Substitutions in a minibinder against a Tat pathway signal sequence domain protein

A phenylalanine, set among leucines on β-strands and accompanied by charged side chains, is the most distinctive residue of the site considered here. It belongs to the target, a Tat pathway signal sequence domain protein from Alphaproteobacteria. All structures and binding effects described here are computed, and none is measured.

Target sequence: MRTVSAVAALMSALAVMGPTANAQESAGGQARDEDSSVLAELNKVETVEAGCRSFFLFRNGTDTTLTGFEMSLAVLDRDGIIDRLLTIDAAPLPARRTTLKLFDIPDMACEDVGELILHDIATCADDAGRTIDCFDLLRLSSRAGIPFVP

Starting minibinder, 64 residues: SIEIELQDNGWIRLEIDENGKIIGAEGKLYNVDKKGAEDIYEIVKQLYPVDKEDFLKKVLEQVN

In silico complex, binder last:
């Protein structure tokens, strides 16, 4: 490790206040991890005759095509009581692409839906058939006024 | 491109260029009326600068 002597005797020395060689904490690889995720967003809900139509937006920010991707959601009512489990099959999710999936929660008005909880990821596989831990890959969000959380 | 899937009511895939022009379409949707197509448009416009009338026309062509 090279020490840089600060010679204060002459000094309008501009950058000699010690190089903070803290550059080792420039472990900036974290930006790639945050940018290389799969977003599952509840973007919109609309009550229809069949129930609560949910608009899910999936953004695959990775270089990996997911050929298996199933989410099990617990649907809670406004009292926080589990009404049902709902499986969302969003596969395939092509690498670097966005997919819109519309799913109906049967026989339930959207006003009666209090929360969606990600209960399980039943299937998560890449295009080589390898099982992946998608829970670490997945980020959840909601713009629809219904929380969508793990 | 964007793929739109509606449970058991089919799917479509639209090829949309960087200017929002729809340059290809395949697949079929069922049980989607004009309001349904407008609801889909409101999401797609967040991703592509697609013209509303062009989008609705193209989607509704794929329903029948």
């Amino acid at each position: 490790m090279r020490t840089v002597s600060a010679v204060a005797a002459l000094m309008s020395a501009l950058a000699v206040m010690g190089p903070t060689a803290n550059a080792q904490e420039s472990a900036g690889g974290q930006a790639r991890d945050e940018d290389s995720s799969v977003l599952a967003e509840l973007n919109k809900v609309e009550t229809v005759e069949a129930g609560c139509r949910s608009f899910f937006l999936f953004r695959n920010g990775t270089d990996t095509t997911l050929t298996g991707f199933e989410m099990s959601l617990a649907v809670l009512d406004r009292d926080g009581i589990i009404d049902r489990l709902l499986t969302i099959d969003a596969a395939p999710l092509p690498a670097r692409r966005t997919t819109l999936k519309l799913f109906d929660i049967p026989d339930m008005a959207c006003e009666d839906v209090g929360e969606l909880i990600l209960h399980d990821i039943a299937t998560c596989a890449d295009d080589a058939g390898r099982t992946i831990d998608c829970f670490d890959l997945l980020r959840l969000s909601s713009r629809a006024g219904i929380p969508f959380v793990p | 491109s964007i793929e739109i899937e509606l449970q058991d009511n089919g799917w479509i895939r639209l090829e949309i260029d960087e200017n929002g022009k729809i340059i290809g379409a395949e697949g079929k949707l069922y049980n989607v009326d004009k309001k349904g197509a407008e609801d889909i448009y409101e999401i797609v416009k967040q991703l592509y600068p697609v013209d509303k009338e062009d989008f609705l026309k193209k989607v509704l062509e794929q329903v029948n």

Each round makes one or more substitutions in the parent, the best binder design so far, and compares the variant with it.

Round 1. Together, p.Ile4Val in the binder's first strand and p.Gln46Ile in its first helix are predicted to be deleterious. One shortens a branched hydrophobic side chain, and the other replaces an amide with hydrocarbon. Neither design can be placed reliably on the target, so contacts cannot explain the result. The starting design remains the parent.

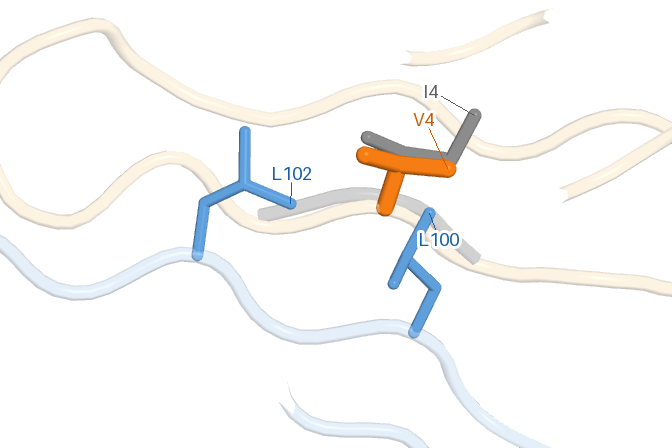
Binder p.Ile4Val with target Leu100 and Leu102; close-ups show the old side chain in gray, the new one in orange and target residues in blue. The close-ups each come from a single predicted structure, whose polar contacts are dashed; the discussion ignores those that don't recur across predictions.

Round 2. The pair p.Glu5Trp and p.Ile40Tyr is predicted to be neutral. Large aromatic rings on the first strand and first helix leave the binding mode uncertain, and neither is kept.

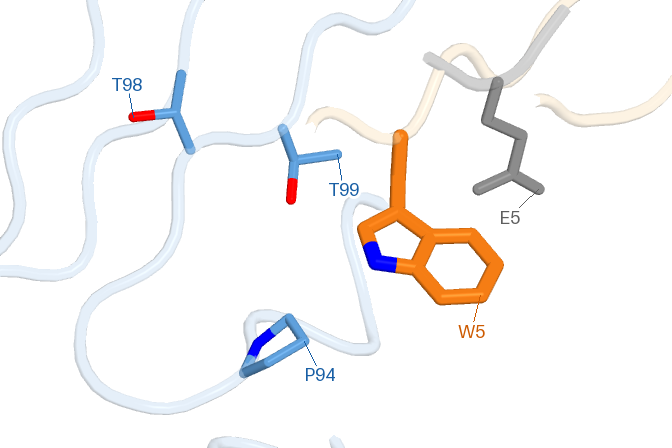
Binder p.Glu5Trp with target Pro94, Thr98 and Thr99, the old binder superimposed on the new pose.

Round 3. With p.Leu6Met and p.Leu47Tyr, the variant is a poorer predicted binder. A strand leucine becomes more flexible and a helix leucine becomes aromatic, but without a dependable pose the cause is unknown. Both substitutions are dropped.

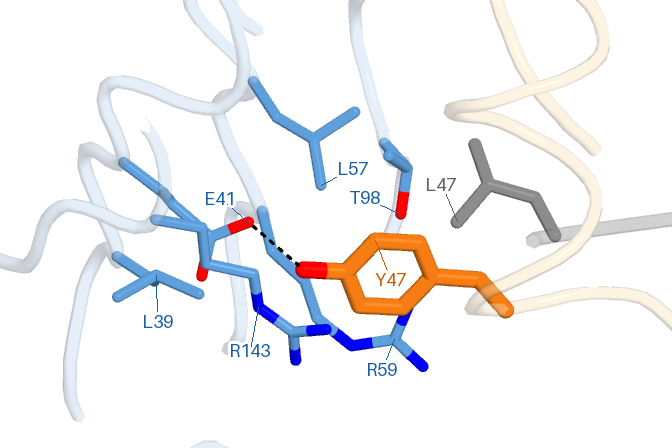
Binder p.Leu47Tyr among target Leu39, Glu41, Leu57, Arg59, Thr98 and Arg143.

Round 4. The helix substitution p.Lys35Arg leaves predicted binding about the same. It preserves the positive charge, and the binder's placement is still unresolved. The parent is unchanged.

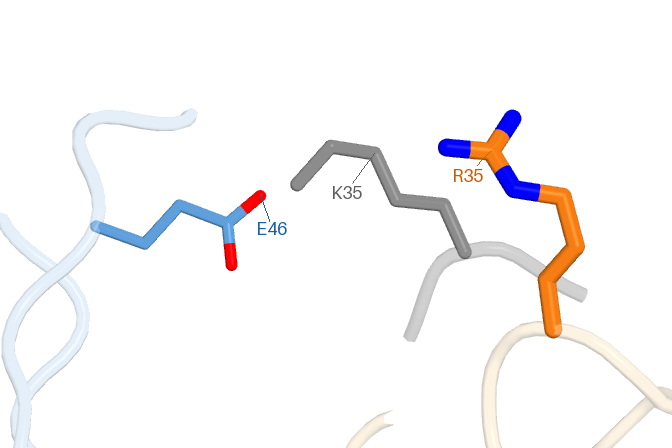
Binder p.Lys35Arg with target Glu46.

Round 5. In the first strand, p.Glu3Asp is predicted to be strongly beneficial. The binder now adopts a well-defined pose, in which its Asp3 forms a salt bridge with target Arg97, rests against Thr99 and makes main-chain hydrogen bonds to Thr98 and Leu100. This is the pattern of strands pairing side by side. Aspartate is one methylene shorter than glutamate and may present the same charge at a distance better suited to that pairing, although the parent offers no reliable pose for comparison. The variant becomes the parent.

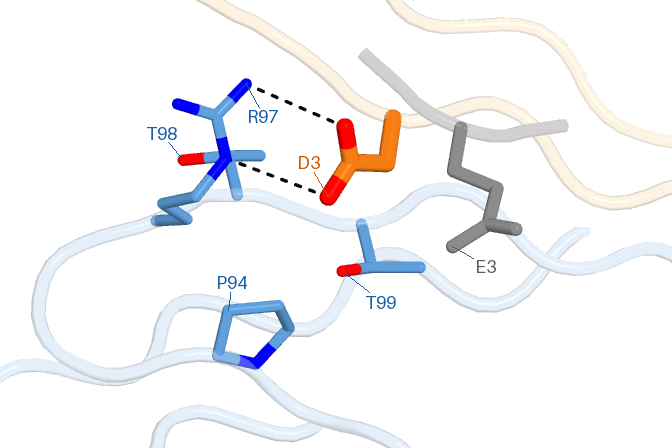
Binder p.Glu3Asp with target Pro94, Arg97, Thr98 and Thr99.

Round 6. After p.Glu5Asp and p.Asp39Ser, the modelled interface improves greatly. On the binder strand, Asp5 retains the salt bridge to target Lys101 and the main-chain bond to Leu100, but gives up contact with Thr99 and the main-chain bond to Leu102. On the helix, the parent's Asp39 pairs with target Lys44 but lies close to the likewise negative Glu46. Serine forgoes that salt bridge and hydrogen-bonds to target Glu46, while staying against Phe55. Binder Ile40 and Ile43 gain contact with target Leu100 and Leu57, respectively, and binder Lys35 loses its salt bridge to target Glu46. Relief of charge repulsion is a plausible contributor, but neither substitution is tested alone. Both are carried forward.

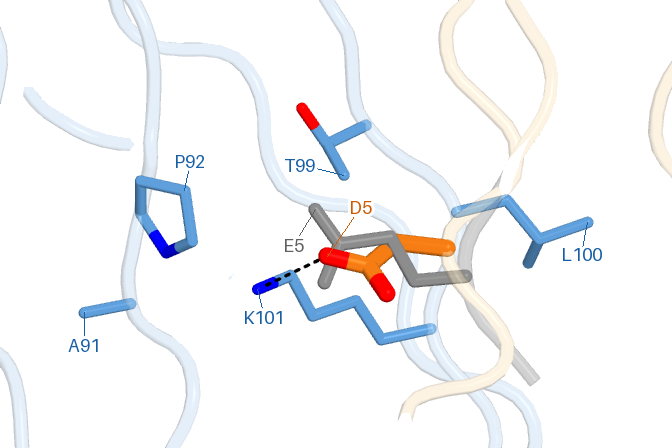
Binder p.Glu5Asp with target Ala91, Pro92, Thr99, Leu100 and Lys101.

Round 7. A variant carrying the loop substitutions p.Ser1Met and p.Gly27Asn is expected to be a much weaker binder. In the parent, Ser1 only grazes target Arg97 and Thr98, and Gly27 has no consistent partner on the target, yet the variant loses its defined pose. These sparse contacts do not explain so large an effect. The parent is retained.

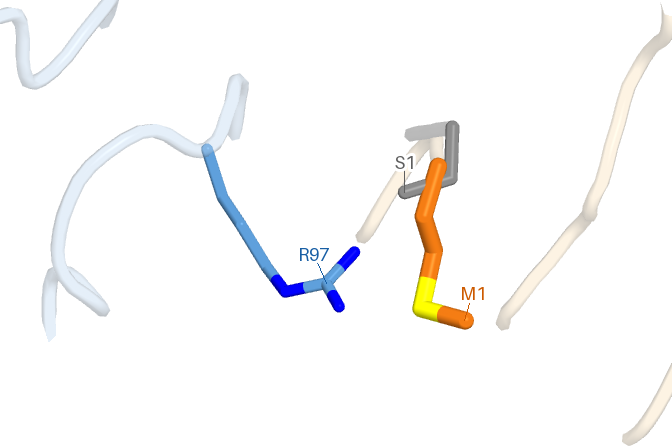
Binder p.Ser1Met with target Arg97, the variant superimposed on the parent's pose.

Round 8. In the second strand, p.Asn9Arg is predicted to be neutral. The asparagine makes no persistent target contact, whereas the arginine comes close to target Arg53. The like charges carry no evident net cost, and the parent stays as it is.

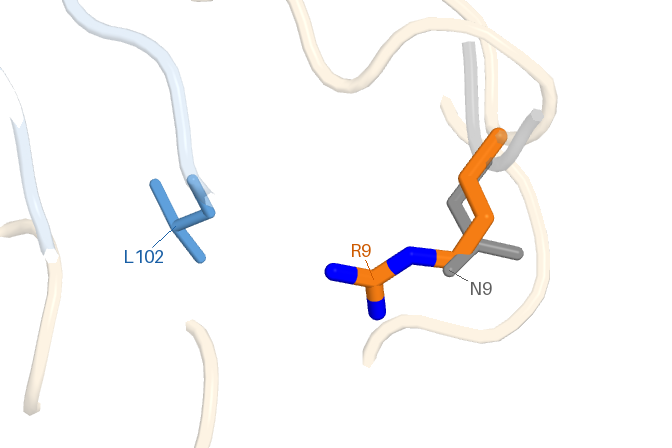
Binder p.Asn9Arg with target Leu102.

Round 9. With p.Ile2Met and p.Leu47Gly, the modelled interface deteriorates sharply. The parent's Ile2 lies against target Thr98 and its Leu47 against target Leu57, while the variant cannot be positioned with confidence. Glycine removes a hydrophobic side chain and tends to destabilize helices, and methionine lacks the β-branching that suits strands. Either could contribute, and both are discarded.

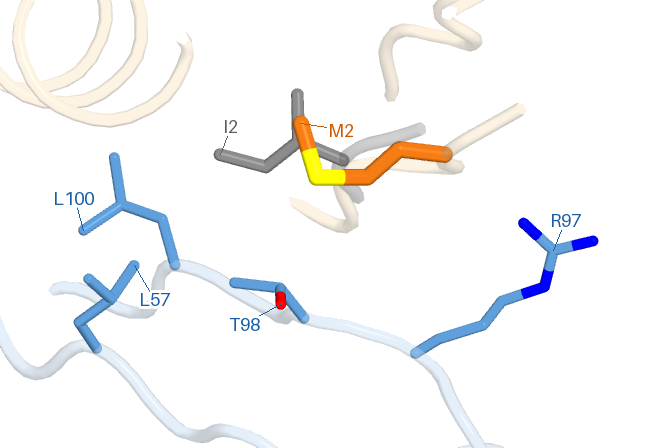
Binder p.Ile2Met with target Leu57, Arg97, Thr98 and Leu100, the variant overlaid on the parent's pose.

Round 10. The helix substitution p.Ile43Gln is predicted to be strongly deleterious. Binder Ile43 nestles among target Asn43, Lys44, Phe55, Leu57 and Leu100. Glutamine stays beside the first two and hydrogen-bonds to Asn43, but leaves the hydrophobic residues, and binder Ile40 also parts from target Leu100. New hydrogen bonds from binder Asp5 to target Leu102 and from binder Ser39 to target Lys44 apparently cannot make up for the lost nonpolar contact. The isoleucine stays.

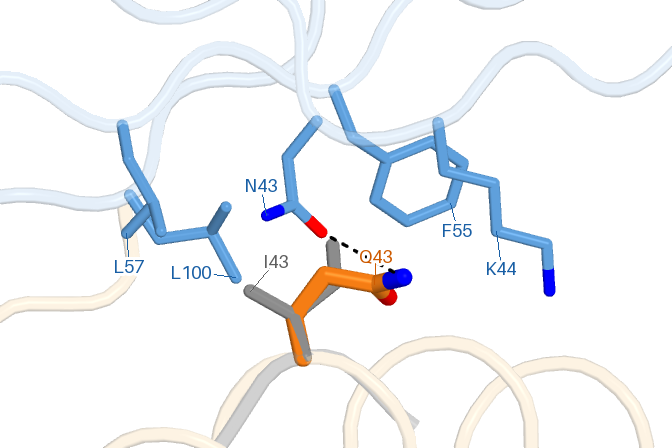
Binder p.Ile43Gln among target Asn43, Lys44, Phe55, Leu57 and Leu100.

Round 11. Combining p.Ile4Val with p.Ser39Glu gives a poorer predicted binder. Valine touches target Leu100 as isoleucine does. Glutamate remains against target Phe55, but replaces serine's hydrogen bond to target Glu46 with a nearby negative charge. Repulsion would agree with round 6, although p.Ile4Val also appears in the poorer variant of round 1 and may share responsibility. Neither is kept.

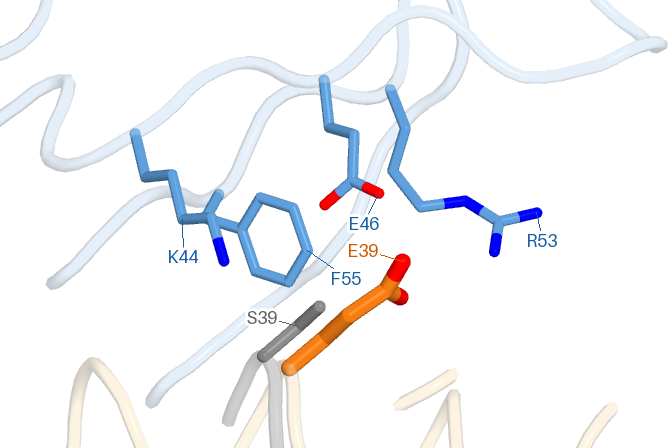
Binder p.Ser39Glu with target Lys44, Glu46, Arg53 and Phe55.

Round 12. The helix substitutions p.Ile43Thr and p.Leu47Arg are together predicted to be neutral. Binder Thr43 loses target Lys44 and Phe55 and hydrogen-bonds to Asn43, but unlike glutamine it still reaches Leu57 and Leu100. Binder Arg47 stays against target Leu57 and adds a salt bridge to Glu41, while approaching the positive Arg143. Binder Ser39 gains hydrogen bonding to target Lys44, and binder Ile4 and Ile40 lose target Leu100. Gains and losses may cancel, with the branched threonine partly standing in for isoleucine. The parent is unchanged.

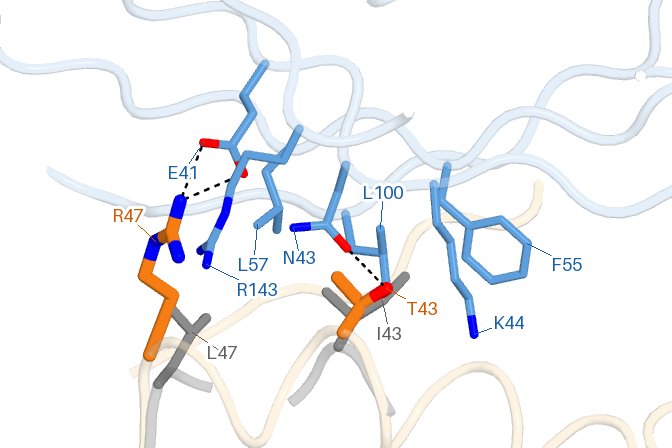
Binder p.Ile43Thr and p.Leu47Arg with target Glu41, Asn43, Lys44, Phe55, Leu57, Leu100 and Arg143.

Round 13. Predicted binding after p.Gly36Leu is about the same. Where the helix glycine has no stable target contact, leucine reaches target Phe55. Binder Asp5 gains a main-chain bond to target Leu102 and binder Ser39 meets target Lys44, but binder Ile43 slips from target Leu57, perhaps offsetting the additions. The parent is retained.

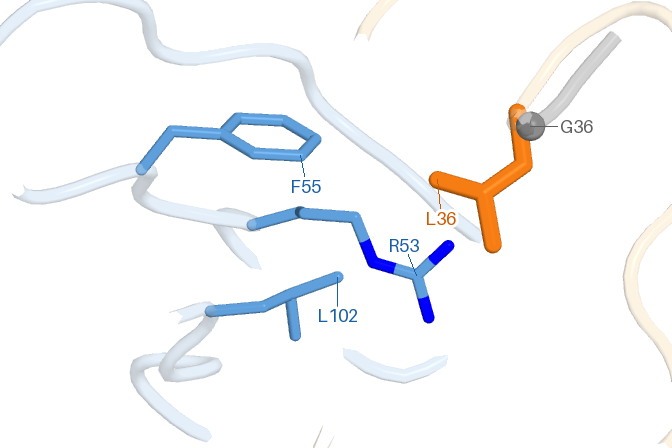
Binder p.Gly36Leu with target Arg53, Phe55 and Leu102.

Round 14. When p.Asn9Arg and p.Gly36Leu are made together, the modelled interface improves. Binder Leu36 now spans target Phe55 and Leu102, hydrophobic partners that glycine does not engage, and binder Ile43 keeps target Leu57. Binder Arg9 again sits near target Arg53. Binder Ser39 gains contact with target Lys44, while binder Ile4 and Ile40 draw back from target Leu100. Each substitution alone is neutral on this same parent, so the benefit belongs to the pair. Better seating of the leucine may underlie it, but the contacts do not show how the arginine helps. This variant becomes the parent.

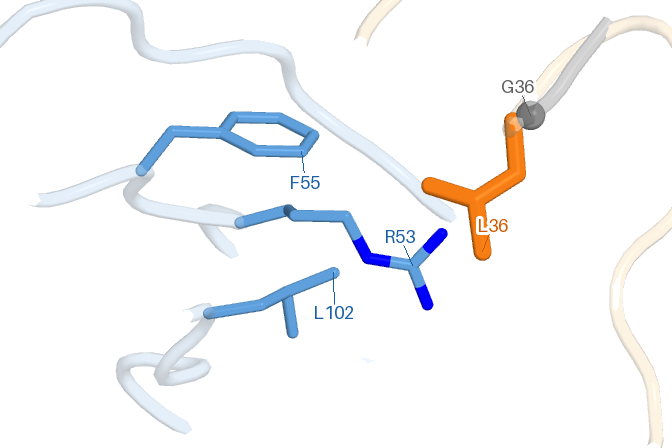
Binder p.Gly36Leu shown beside target Arg53, Phe55 and Leu102.

Round 15. The isomeric exchange p.Leu36Ile is predicted to be neutral. Isoleucine lies against target Arg53 instead of Phe55 and Leu102, which suggests that leucine's particular contacts are replaceable. The parent keeps its leucine.

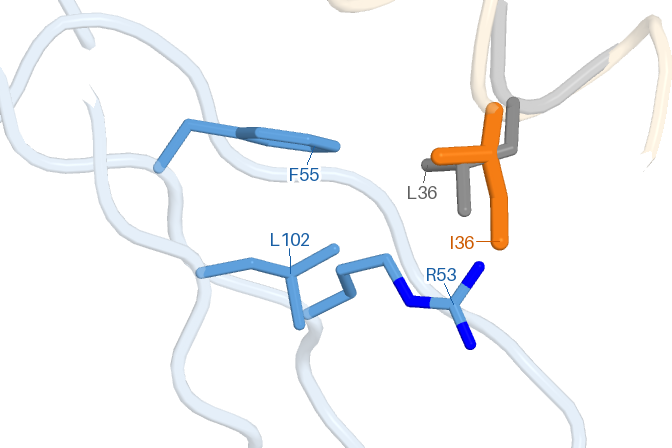
Binder p.Leu36Ile with target Arg53, Phe55 and Leu102.

Round 16. With p.Ile2Gln and p.Ile4Leu, the design is expected to be a weaker binder. Binder Gln2 trades isoleucine's packing against target Thr98 for a hydrogen bond to that residue's backbone. Binder Leu4 meets target Leu100 more fully than isoleucine does, but the salt bridge between binder Glu15 and target Arg97 disappears. Both substitutions remove β-branching from the pairing strand and may loosen it, although their effects cannot be separated. Both are dropped.

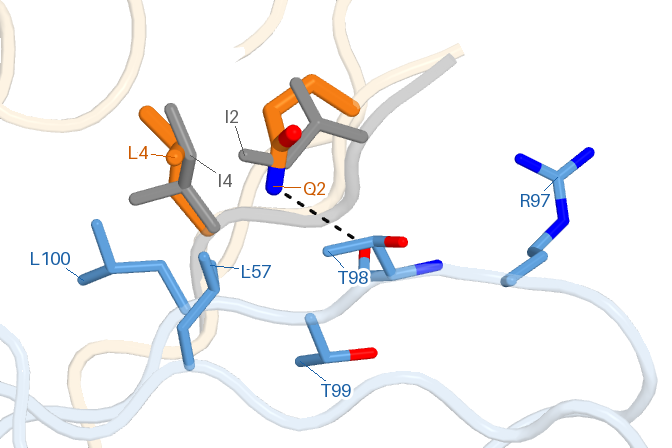
Binder p.Ile2Gln and p.Ile4Leu with target Leu57, Arg97, Thr98, Thr99 and Leu100.

Round 17. The strand substitution p.Leu6Lys yields a far poorer predicted binder. Lysine, like leucine, touches target Leu102, but it brings a charge to a nonpolar contact, where shedding water is probably costly. Binder Asp3, Ser39 and Ile43 also lose their packing against target Arg97, Lys44 and Leu57, respectively. A new salt bridge from binder Glu42 to target Lys44 does not compensate, and the leucine stays.

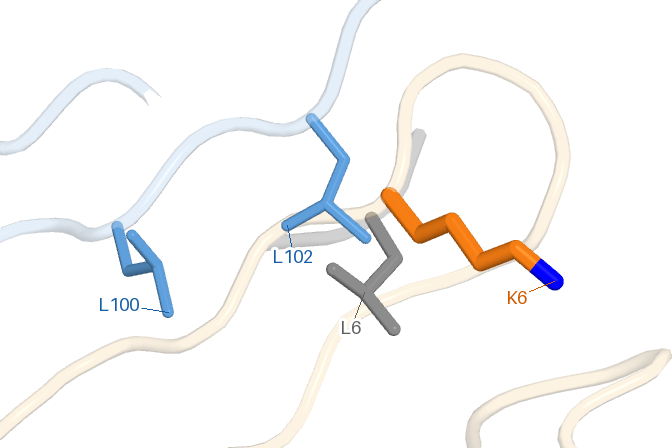
Binder p.Leu6Lys with target Leu100 and Leu102.

Round 18. Under p.Leu6Val and p.Leu36Val, the modelled interface neither improves nor deteriorates appreciably. Binder Val6 preserves the hydrophobic contact with target Leu102, whereas binder Val36 leaves target Phe55 and only brushes Arg53 and Leu102. Binder Asp5 and Gln7 gain main-chain bonds to target Leu102, and Gln7 also bonds to the backbone of target Asp104. Binder Asp3 and Ser39 lose packing against target Arg97 and Lys44, respectively. Longer strand pairing may balance the reduced packing. The parent is unchanged.

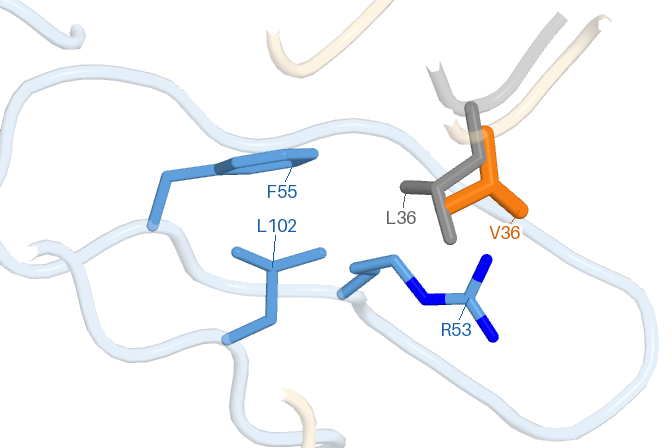
Binder p.Leu36Val with target Arg53, Phe55 and Leu102.

Round 19. The helix substitution p.Glu42Ala is predicted to be neutral. Both side chains make only marginal contact with target Lys44, so the glutamate probably contributes little to the interface. The substitution is not carried forward.

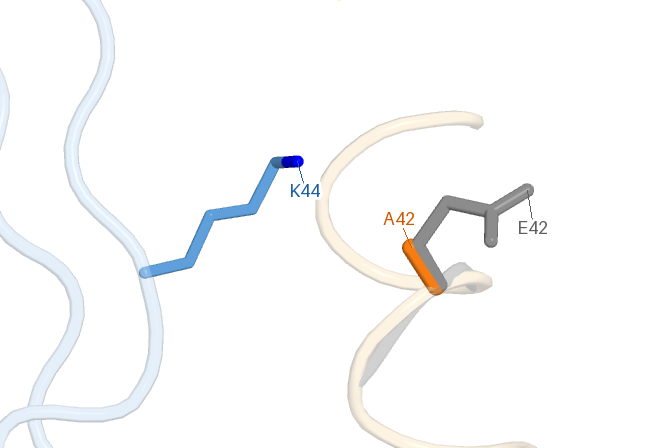
Binder p.Glu42Ala with target Lys44.

The best design overall is that of round 14, which carries p.Glu3Asp, p.Glu5Asp, p.Asn9Arg, p.Gly36Leu and p.Asp39Ser. It is expected to be a much stronger binder than the starting design, and its interface is modelled with confidence.

Final sequence: SIDIDLQDRGWIRLEIDENGKIIGAEGKLYNVDKKLAESIYEIVKQLYPVDKEDFLKKVLEQVN

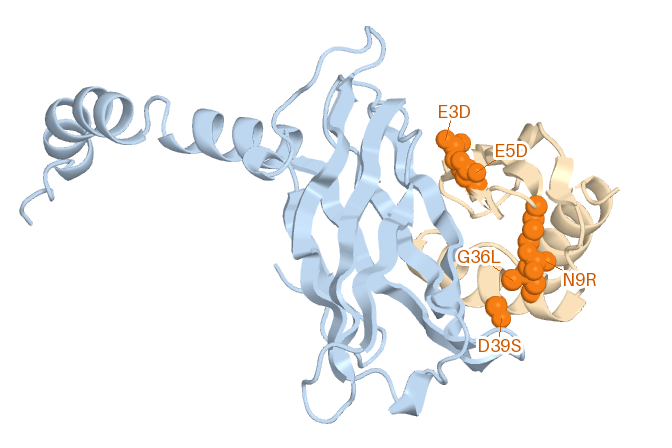
The whole final complex, with the target in pale blue, the binder in pale orange and side chains that differ from the start as orange spheres.

The predictions favor a binder that pairs a strand with the target backbone around Thr98 and Leu100 and lays a helix across target Phe55 and Leu57. On the strand, aspartate is clearly preferred to glutamate at binder position 3, facing target Arg97. Binder Asp5 complements target Lys101, although its benefit is seen only together with Ser39. Binder position 6 favors a hydrophobic side chain against target Leu102, either leucine or, in a paired substitution, valine. Isoleucine is the best-supported choice at binder positions 2 and 4, though neither is varied alone.

On the helix, the models favor a branched side chain at binder position 43 that reaches the target's leucines, with isoleucine as the reference and threonine tolerated alongside Arg47. Binder position 47 appears suited to a side chain long enough to meet target Leu57, and position 39 to a small, uncharged hydrogen-bond donor beside target Glu46. An aliphatic residue at binder position 36 is favored in combination with Arg9, while position 42 accepts alanine. The predictions argue most clearly against lysine at binder position 6 and glutamine at 43 and, on the weaker evidence of paired substitutions, against an acid at 39, glycine at 47, and methionine at 1 combined with asparagine at 27.